# Shaping a nanobody against the sulfur carrier protein ThiS

The starting design is a 126-residue nanobody that sits against ThiS, a sulfur carrier protein from Bacillales, using its CDR2 and CDR3 loops. All structures and binding effects described here are predicted by computation, not measured in a laboratory.

Target sequence: MTLTINGVEKEIADTILTVEDLIHFFDWGHRVVIVEVNQTILTKDQHGSTTLRNGDQVEIVSFVGGG

Starting design: QVQLVESGGGPVEAGGSLRLSCAASGRSVDDYHFAWFRQAPGKEREFLSVLIRGYEVYSIADSVKGRFTMSRDPAKITVYLQMNGLKPEDTAVYYCAAGQSTRISLLFSPEGYKDWGQGTQVTVSS

Residues are numbered sequentially along each chain, without an antibody numbering scheme. In the binder's CDR3, I104 lies among target residues I34, E36, I41, E59 and V61, most of them on strands, and its backbone hydrogen bonds to E36. Binder R103 forms a salt bridge with that same glutamate, while T102 hydrogen bonds to the target backbone at Q39 and I41. Binder L107 also rests on target I41.

In CDR2, I52 meets target I34 and F63, and Y55 lies against target I34, T43 and K44 while hydrogen bonding to the backbone of L42. Binder V57 touches target V32, and binder Y58 and S59 meet the target's C-terminal tail, which runs from F63 to G67.

Each trial makes one swap in the parent sequence, meaning the best design so far, and is judged against it. Only a swap that is expected to help is carried forward.

## Trial 1: I to Y at position 52

Swapping I to Y at position 52 is expected to hurt, so the parent sequence stands. This CDR2 isoleucine lies against the hydrophobic side chains of target I34 and F63. Tyrosine cannot be placed with confidence, which leaves the cause uncertain, though its large ring may not fit the space.

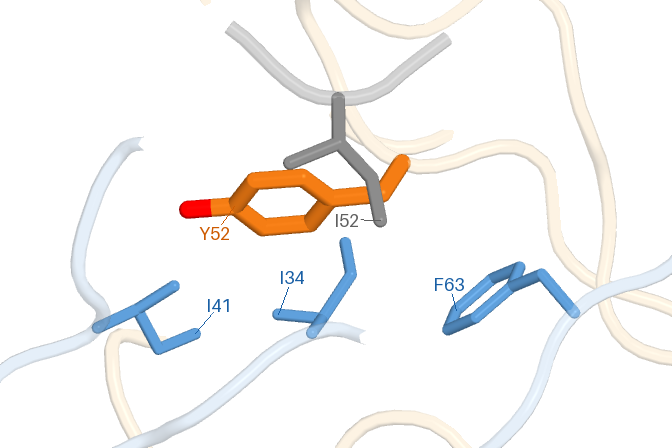
The swap of I to Y at position 52, with the old side chain in gray, the new one in orange, and target I34, I41 and F63 in blue. Only one of the repeated predictions is pictured each time, with dashes for its possible hydrogen bonds; a bond that most other predictions lack is treated as absent in the text.

## Trial 2: Y to W at position 58

Y to W at position 58 is expected to make little difference and is not kept. The CDR2 tyrosine rests on G66 in the target's tail, whereas tryptophan only grazes target F63 and V64. Either aromatic residue seems acceptable, which suggests that the particular contact with G66 is not decisive.

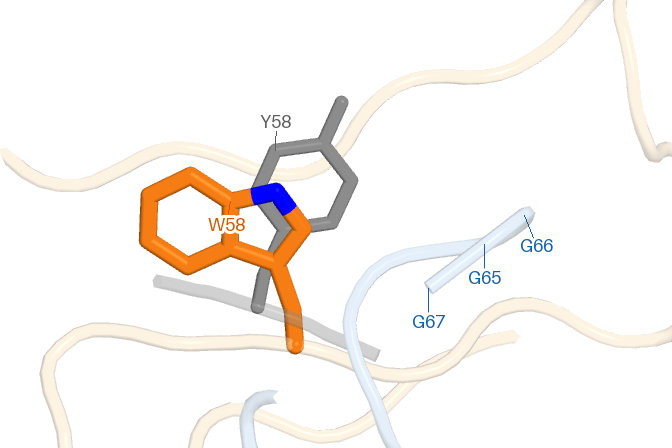
Y to W at position 58, beside target G65, G66 and G67.

## Trial 3: I to M at position 104

In CDR3, I to M at position 104 is expected to hurt, and isoleucine stays. It nestles among target I34, E36, I41, E59 and V61, while methionine has no reliably modelled position. Both are hydrophobic, so the difference may lie in shape: isoleucine is compact and branched, and methionine is long and flexible.

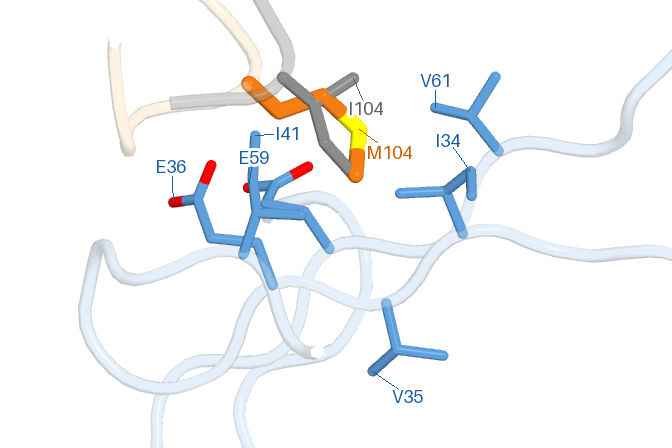
I to M at position 104, among target I34, V35, E36, I41, E59 and V61.

## Trial 4: V to N at position 57

Swapping V to N at position 57 is expected to help, and N57 joins the parent sequence. Valine at this CDR2 site touches target V32. Asparagine keeps that contact, reaches target F63, and hydrogen bonds to the backbone of the terminal G67.

The binder's framework also engages: I60 forms a backbone-to-backbone hydrogen bond with target V64, and K65 rests against the same residue. A glycine-rich tail offers mostly backbone groups as partners, so an amide that bonds to one plausibly helps hold the tail along the binder.

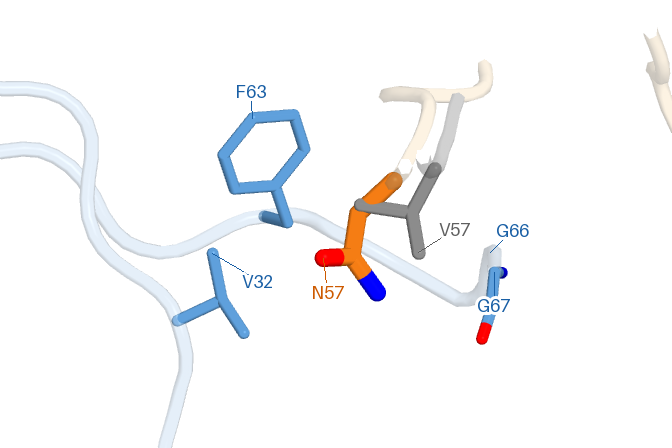
V to N at position 57, with target V32, F63, G66 and G67.

## Trial 5: I to W at position 104

I to W at position 104 is expected to hurt badly and is dropped. Isoleucine fits against the target's strands around I34 and V61, but no dependable placement emerges for tryptophan. Its double ring is probably too bulky for the site, although there are no new contacts to confirm this.

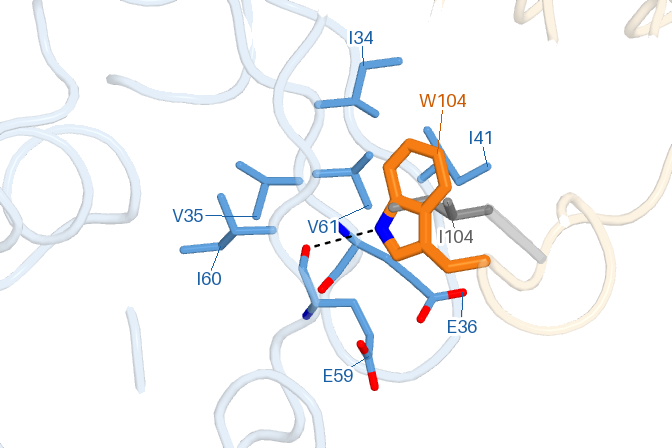
I to W at position 104, with target residues including I34, E36, I41, E59 and V61.

## Trial 6: I to S at position 104

A swap of I to S at position 104 is expected to hurt, leaving the parent sequence unchanged. Where serine would sit is uncertain. Being small and polar, it presumably cannot replace the nonpolar surface that isoleucine presents to target I34, I41 and V61.

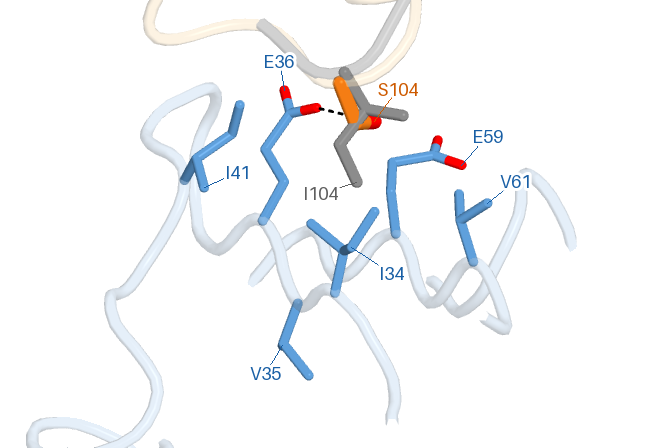
I to S at position 104, near target I34, V35, E36, I41, E59 and V61.

## Trial 7: N to I at position 57

Changing N to I at position 57 is expected to hurt, so asparagine remains. Isoleucine still touches target V32 and F63, but the hydrogen bond to the G67 backbone is gone, and binder Y55 loses its contact with target H47. A hydrocarbon side chain cannot hydrogen bond, which supports the idea that the amide matters here.

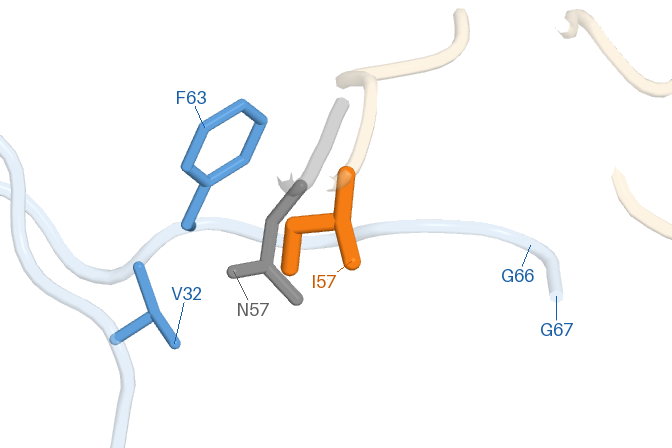
N to I at position 57, alongside target V32, F63, G66 and G67.

## Trial 8: F to Y at position 108

F to Y at position 108 is expected to help, and the parent sequence now carries both N57 and Y108. The CDR3 phenylalanine makes no consistent contact with the target, and tyrosine only brushes target I34. Elsewhere, binder I60 and K65 gain contact with target G65, while K65 leaves target V64. These contacts do not clearly explain the gain, and the added hydroxyl may act indirectly.

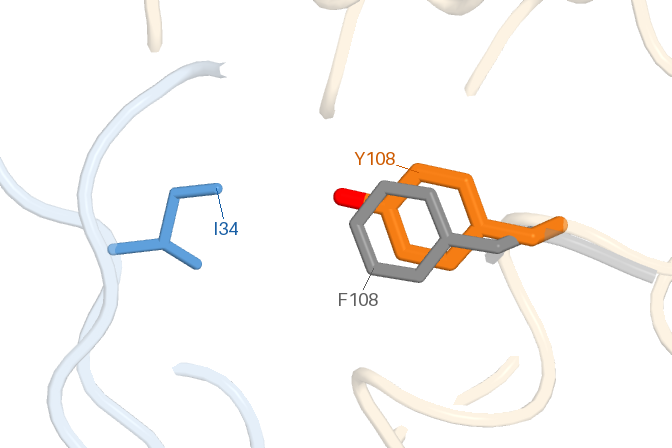
F to Y at position 108, with target I34.

## Trial 9: T to V at position 102

In CDR3, T to V at position 102 is expected to hurt and is set aside. Valine has nearly the shape of threonine, with a methyl in place of the hydroxyl. The backbone-to-backbone hydrogen bond with target I41 survives, but the bond to the backbone of target Q39 disappears. So close a comparison points to the hydroxyl as the useful feature.

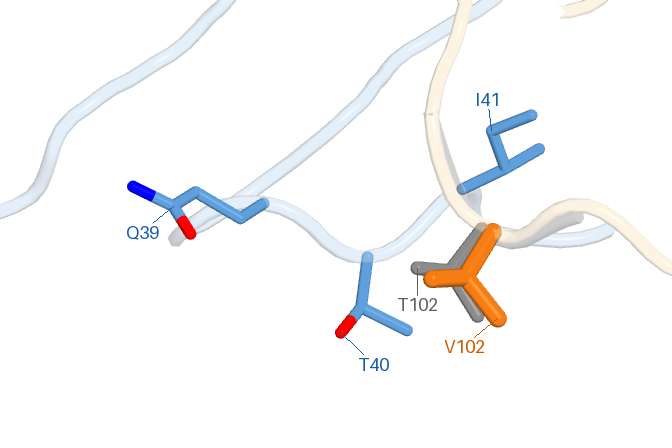
T to V at position 102, next to target Q39, T40 and I41.

## Trial 10: I to P at position 52

The swap of I to P at position 52 is expected to help, so P52 joins N57 and Y108 in the parent sequence. Proline keeps isoleucine's contact with target F63 and gives up the one with I34. Over in CDR3, binder R103 now lies against target E36 as well as forming its salt bridge.

Direct contacts at position 52 do not account for the benefit. Proline restricts the backbone and may favor a CDR2 shape that seats the binder better. A preference for a compact residue would also fit the result with tyrosine.

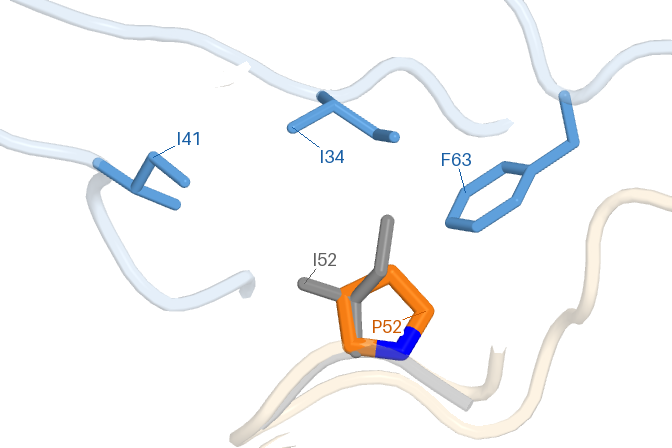
I to P at position 52, near target I34, I41 and F63.

## Trial 11: I to L at position 104

Exchanging I to L at position 104 is expected to hurt, and the swap is not kept. Leucine touches the same target residues, I34, E36, I41, E59 and V61, and retains the backbone hydrogen bond to E36. The contacts therefore leave the loss unexplained. Leucine branches one carbon farther from the backbone, which may give a less snug fit.

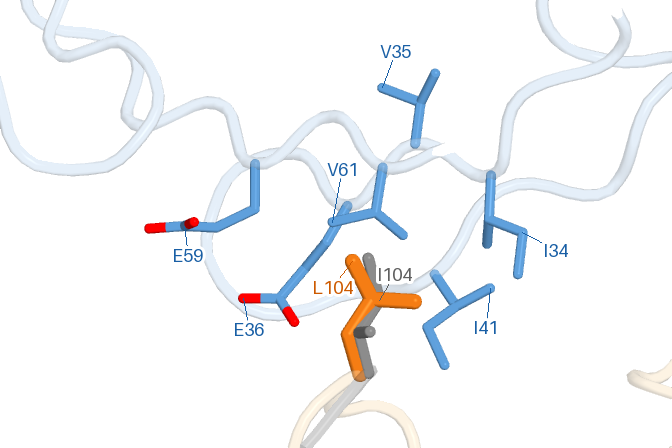
I to L at position 104, amid target I34, V35, E36, I41, E59 and V61.

## Trial 12: N to I at position 57

With P52 and Y108 now in the parent sequence, N to I at position 57 is expected to hurt severely, and N57 stays. Both side chains lie against target V32, F63 and G67, but only asparagine hydrogen bonds to the G67 backbone. That bond is again the likely difference. The penalty is larger than in trial 7, a reminder that a swap's effect can depend on the surrounding sequence.

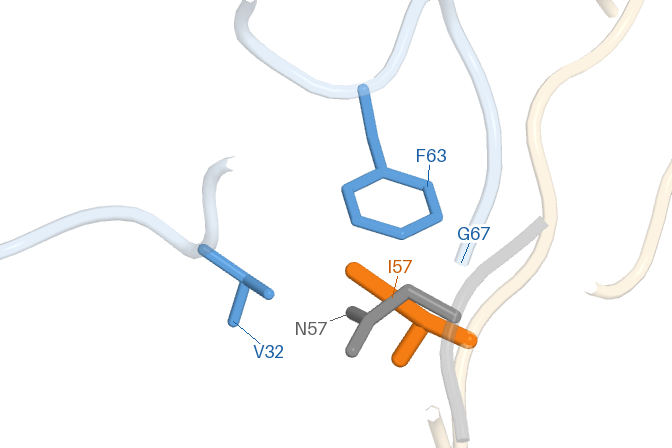
N to I at position 57, with target V32, F63 and G67.

## Trial 13: R to N at position 103

R to N at position 103 is expected to hurt a great deal and is discarded. The CDR3 arginine lies along target E36 and Q39 and pairs its positive charge with the E36 carboxylate. Asparagine makes only glancing contact with target E36 and I41. It appears to lack both the reach and the charge that this site favors.

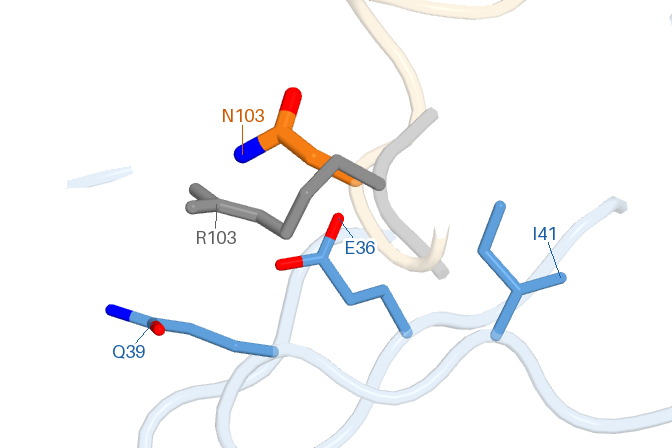
R to N at position 103, beside target E36, Q39 and I41.

## Trial 14: I to M at position 104

Made in the current parent sequence, I to M at position 104 is expected to hurt badly, so isoleucine is retained. Methionine keeps the backbone hydrogen bond to target E36 and most of the same neighbors, but trades target I41 for V35.

Other parts of the interface shift too. Binder P52 gains contact with target I34, binder S59 loses its hydrogen bond to the backbone of target V64, and binder R103 loses its close packing against target E36. The longer side chain may be accommodated only by unsettling contacts in both loops.

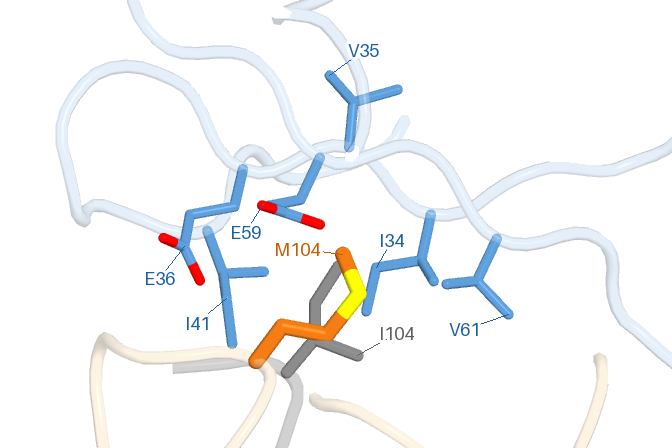
I to M at position 104, shown with target I34, V35, E36, I41, E59 and V61.

## Trial 15: R to F at position 103

Swapping R to F at position 103 is expected to hurt severely, and the parent sequence stands. Phenylalanine still rests on target Q39, but both the packing against target E36 and the salt bridge vanish. A large nonpolar ring seems a poor substitute for a positive charge beside a carboxylate.

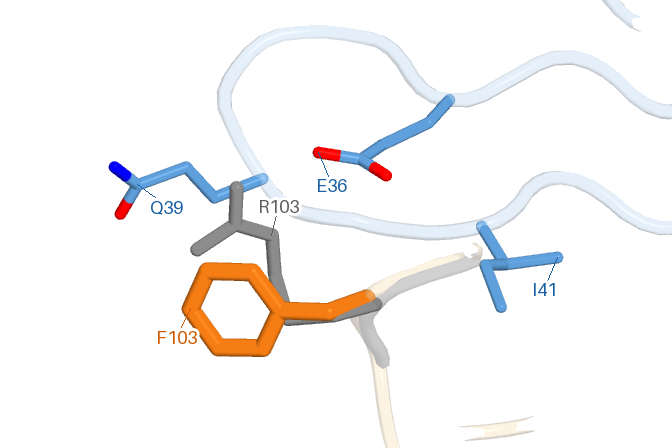
R to F at position 103, with target E36, Q39 and I41.

## Trial 16: R to Y at position 103

R to Y at position 103 is expected to hurt greatly, so arginine remains. Tyrosine touches target Q39 and hydrogen bonds to it, and binder Y55 gains a hydrogen bond to the backbone of target V35. These additions apparently cannot make up for the salt bridge with target E36, whose loss is common to the asparagine, phenylalanine and tyrosine swaps.

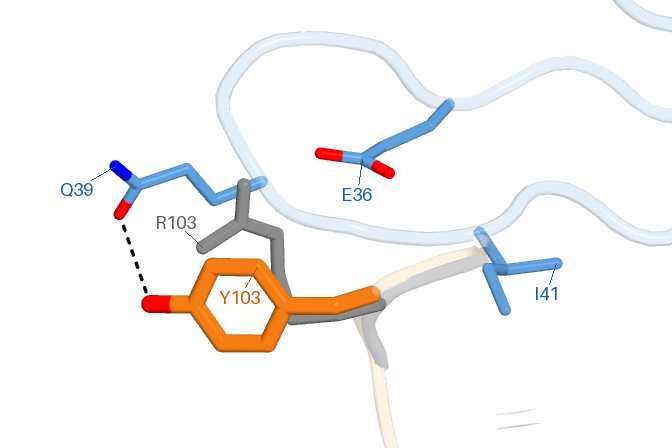
R to Y at position 103, near target E36, Q39 and I41.

## Trial 17: N to G at position 57

In CDR2, N to G at position 57 is expected to hurt badly and is dropped. Glycine only skims target V32 and the tail from F63 to G66, and the hydrogen bond to G67 is lost.

Although binder P52 gains contact with target I34, binder Y55 leaves target V32. Hydrogen bonds from binder G54 and S59 to the target backbone, at K44 and V64 respectively, also disappear. Removing the side chain probably releases the tail, and glycine's flexibility may loosen the loop as well.

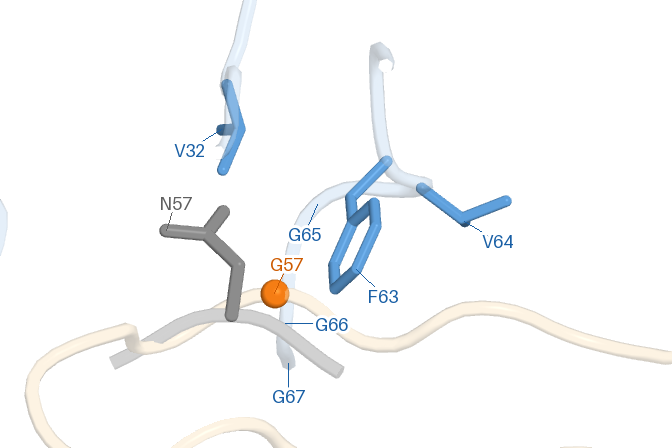
N to G at position 57, with target V32 and the tail from F63 to G67.

## Trial 18: N to V at position 57

N to V at position 57, which restores the starting residue, is expected to hurt a great deal and is not kept. Valine touches target V32, F63 and G67 but makes no hydrogen bond to G67. The backbone bond between binder G54 and target K44 also goes. As with isoleucine, nonpolar contact alone seems insufficient here.

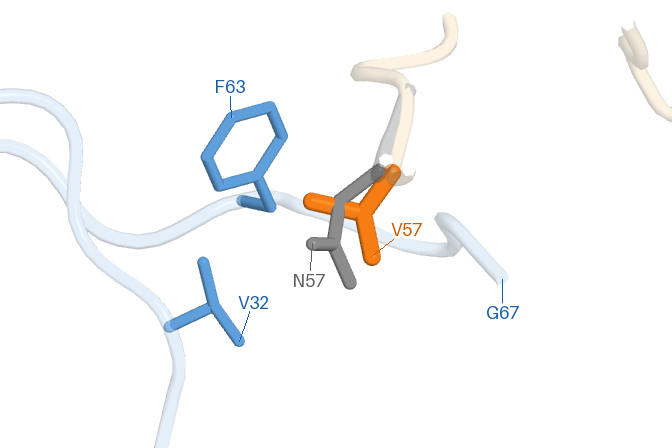
N to V at position 57, beside target V32, F63 and G67.

## Trial 19: Y to P at position 58

Changing Y to P at position 58 is expected to hurt severely, so tyrosine stays. Its ring lies against target G66 and G67, whereas proline hardly reaches target F63. Binder P52 gains contact with target I34, and binder S59 with target F63. However, binder G54 loses its backbone bond with target K44, and binder Y55 loses its packing against target V32 and H47.

Since tryptophan is tolerated in trial 2 with little target contact, the lost ring contacts may be only part of the cause. Proline's backbone constraint probably distorts CDR2 at this position.

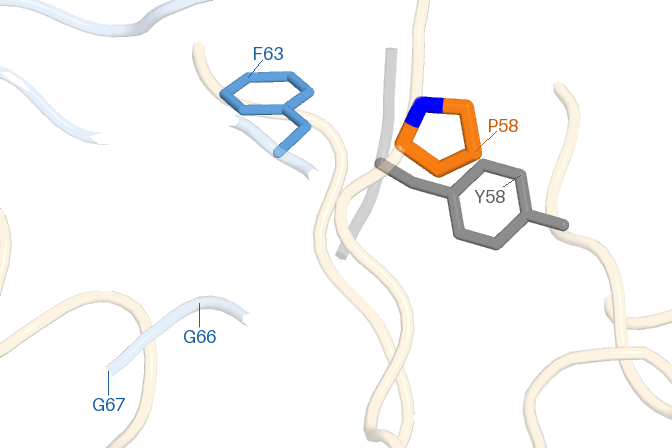
Y to P at position 58, with target F63, G66 and G67.

## The best design

The best design is the one from trial 10, carrying I to P at position 52, V to N at position 57 and F to Y at position 108. It is predicted to bind far better than the starting design, with moderate confidence in the modelled interface.

Final design: QVQLVESGGGPVEAGGSLRLSCAASGRSVDDYHFAWFRQAPGKEREFLSVLPRGYENYSIADSVKGRFTMSRDPAKITVYLQMNGLKPEDTAVYYCAAGQSTRISLLYSPEGYKDWGQGTQVTVSS

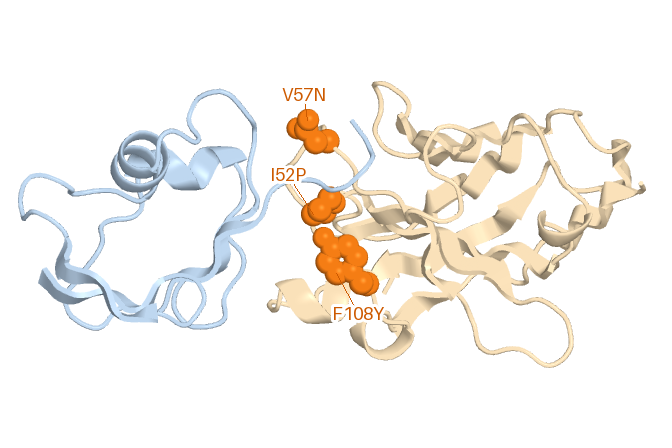
The whole final complex, with the target in pale blue, the binder in pale orange, and the side chains that differ from the start as orange spheres.

## What ThiS wants from a binder

In CDR3, the predictions favor a closely matched run of side chains. Position 102 prefers threonine, whose hydroxyl can bond to the backbone of target Q39. Position 103 prefers the long, positive arginine opposite target E36. Position 104 prefers isoleucine against the patch around target I34, I41 and V61, where even leucine fares worse.

In CDR2, they favor holding the target's tail through its backbone. Asparagine at position 57 bonds to target G67, supported by bonds from binder S59 and framework I60 to target V64. Position 58 suits an aromatic residue, and position 52 suits proline. Binder Y55 makes broad contact around target L42 to H47, though no swap tests it. Back in CDR3, tyrosine is favored over phenylalanine at position 108, for reasons the contacts leave open.

The predictions argue against removing the hydroxyl at 102 or the charge at 103, changing the size or branching at 104, and placing a nonpolar residue or glycine at 57. They also disfavor tyrosine at 52 and proline at 58.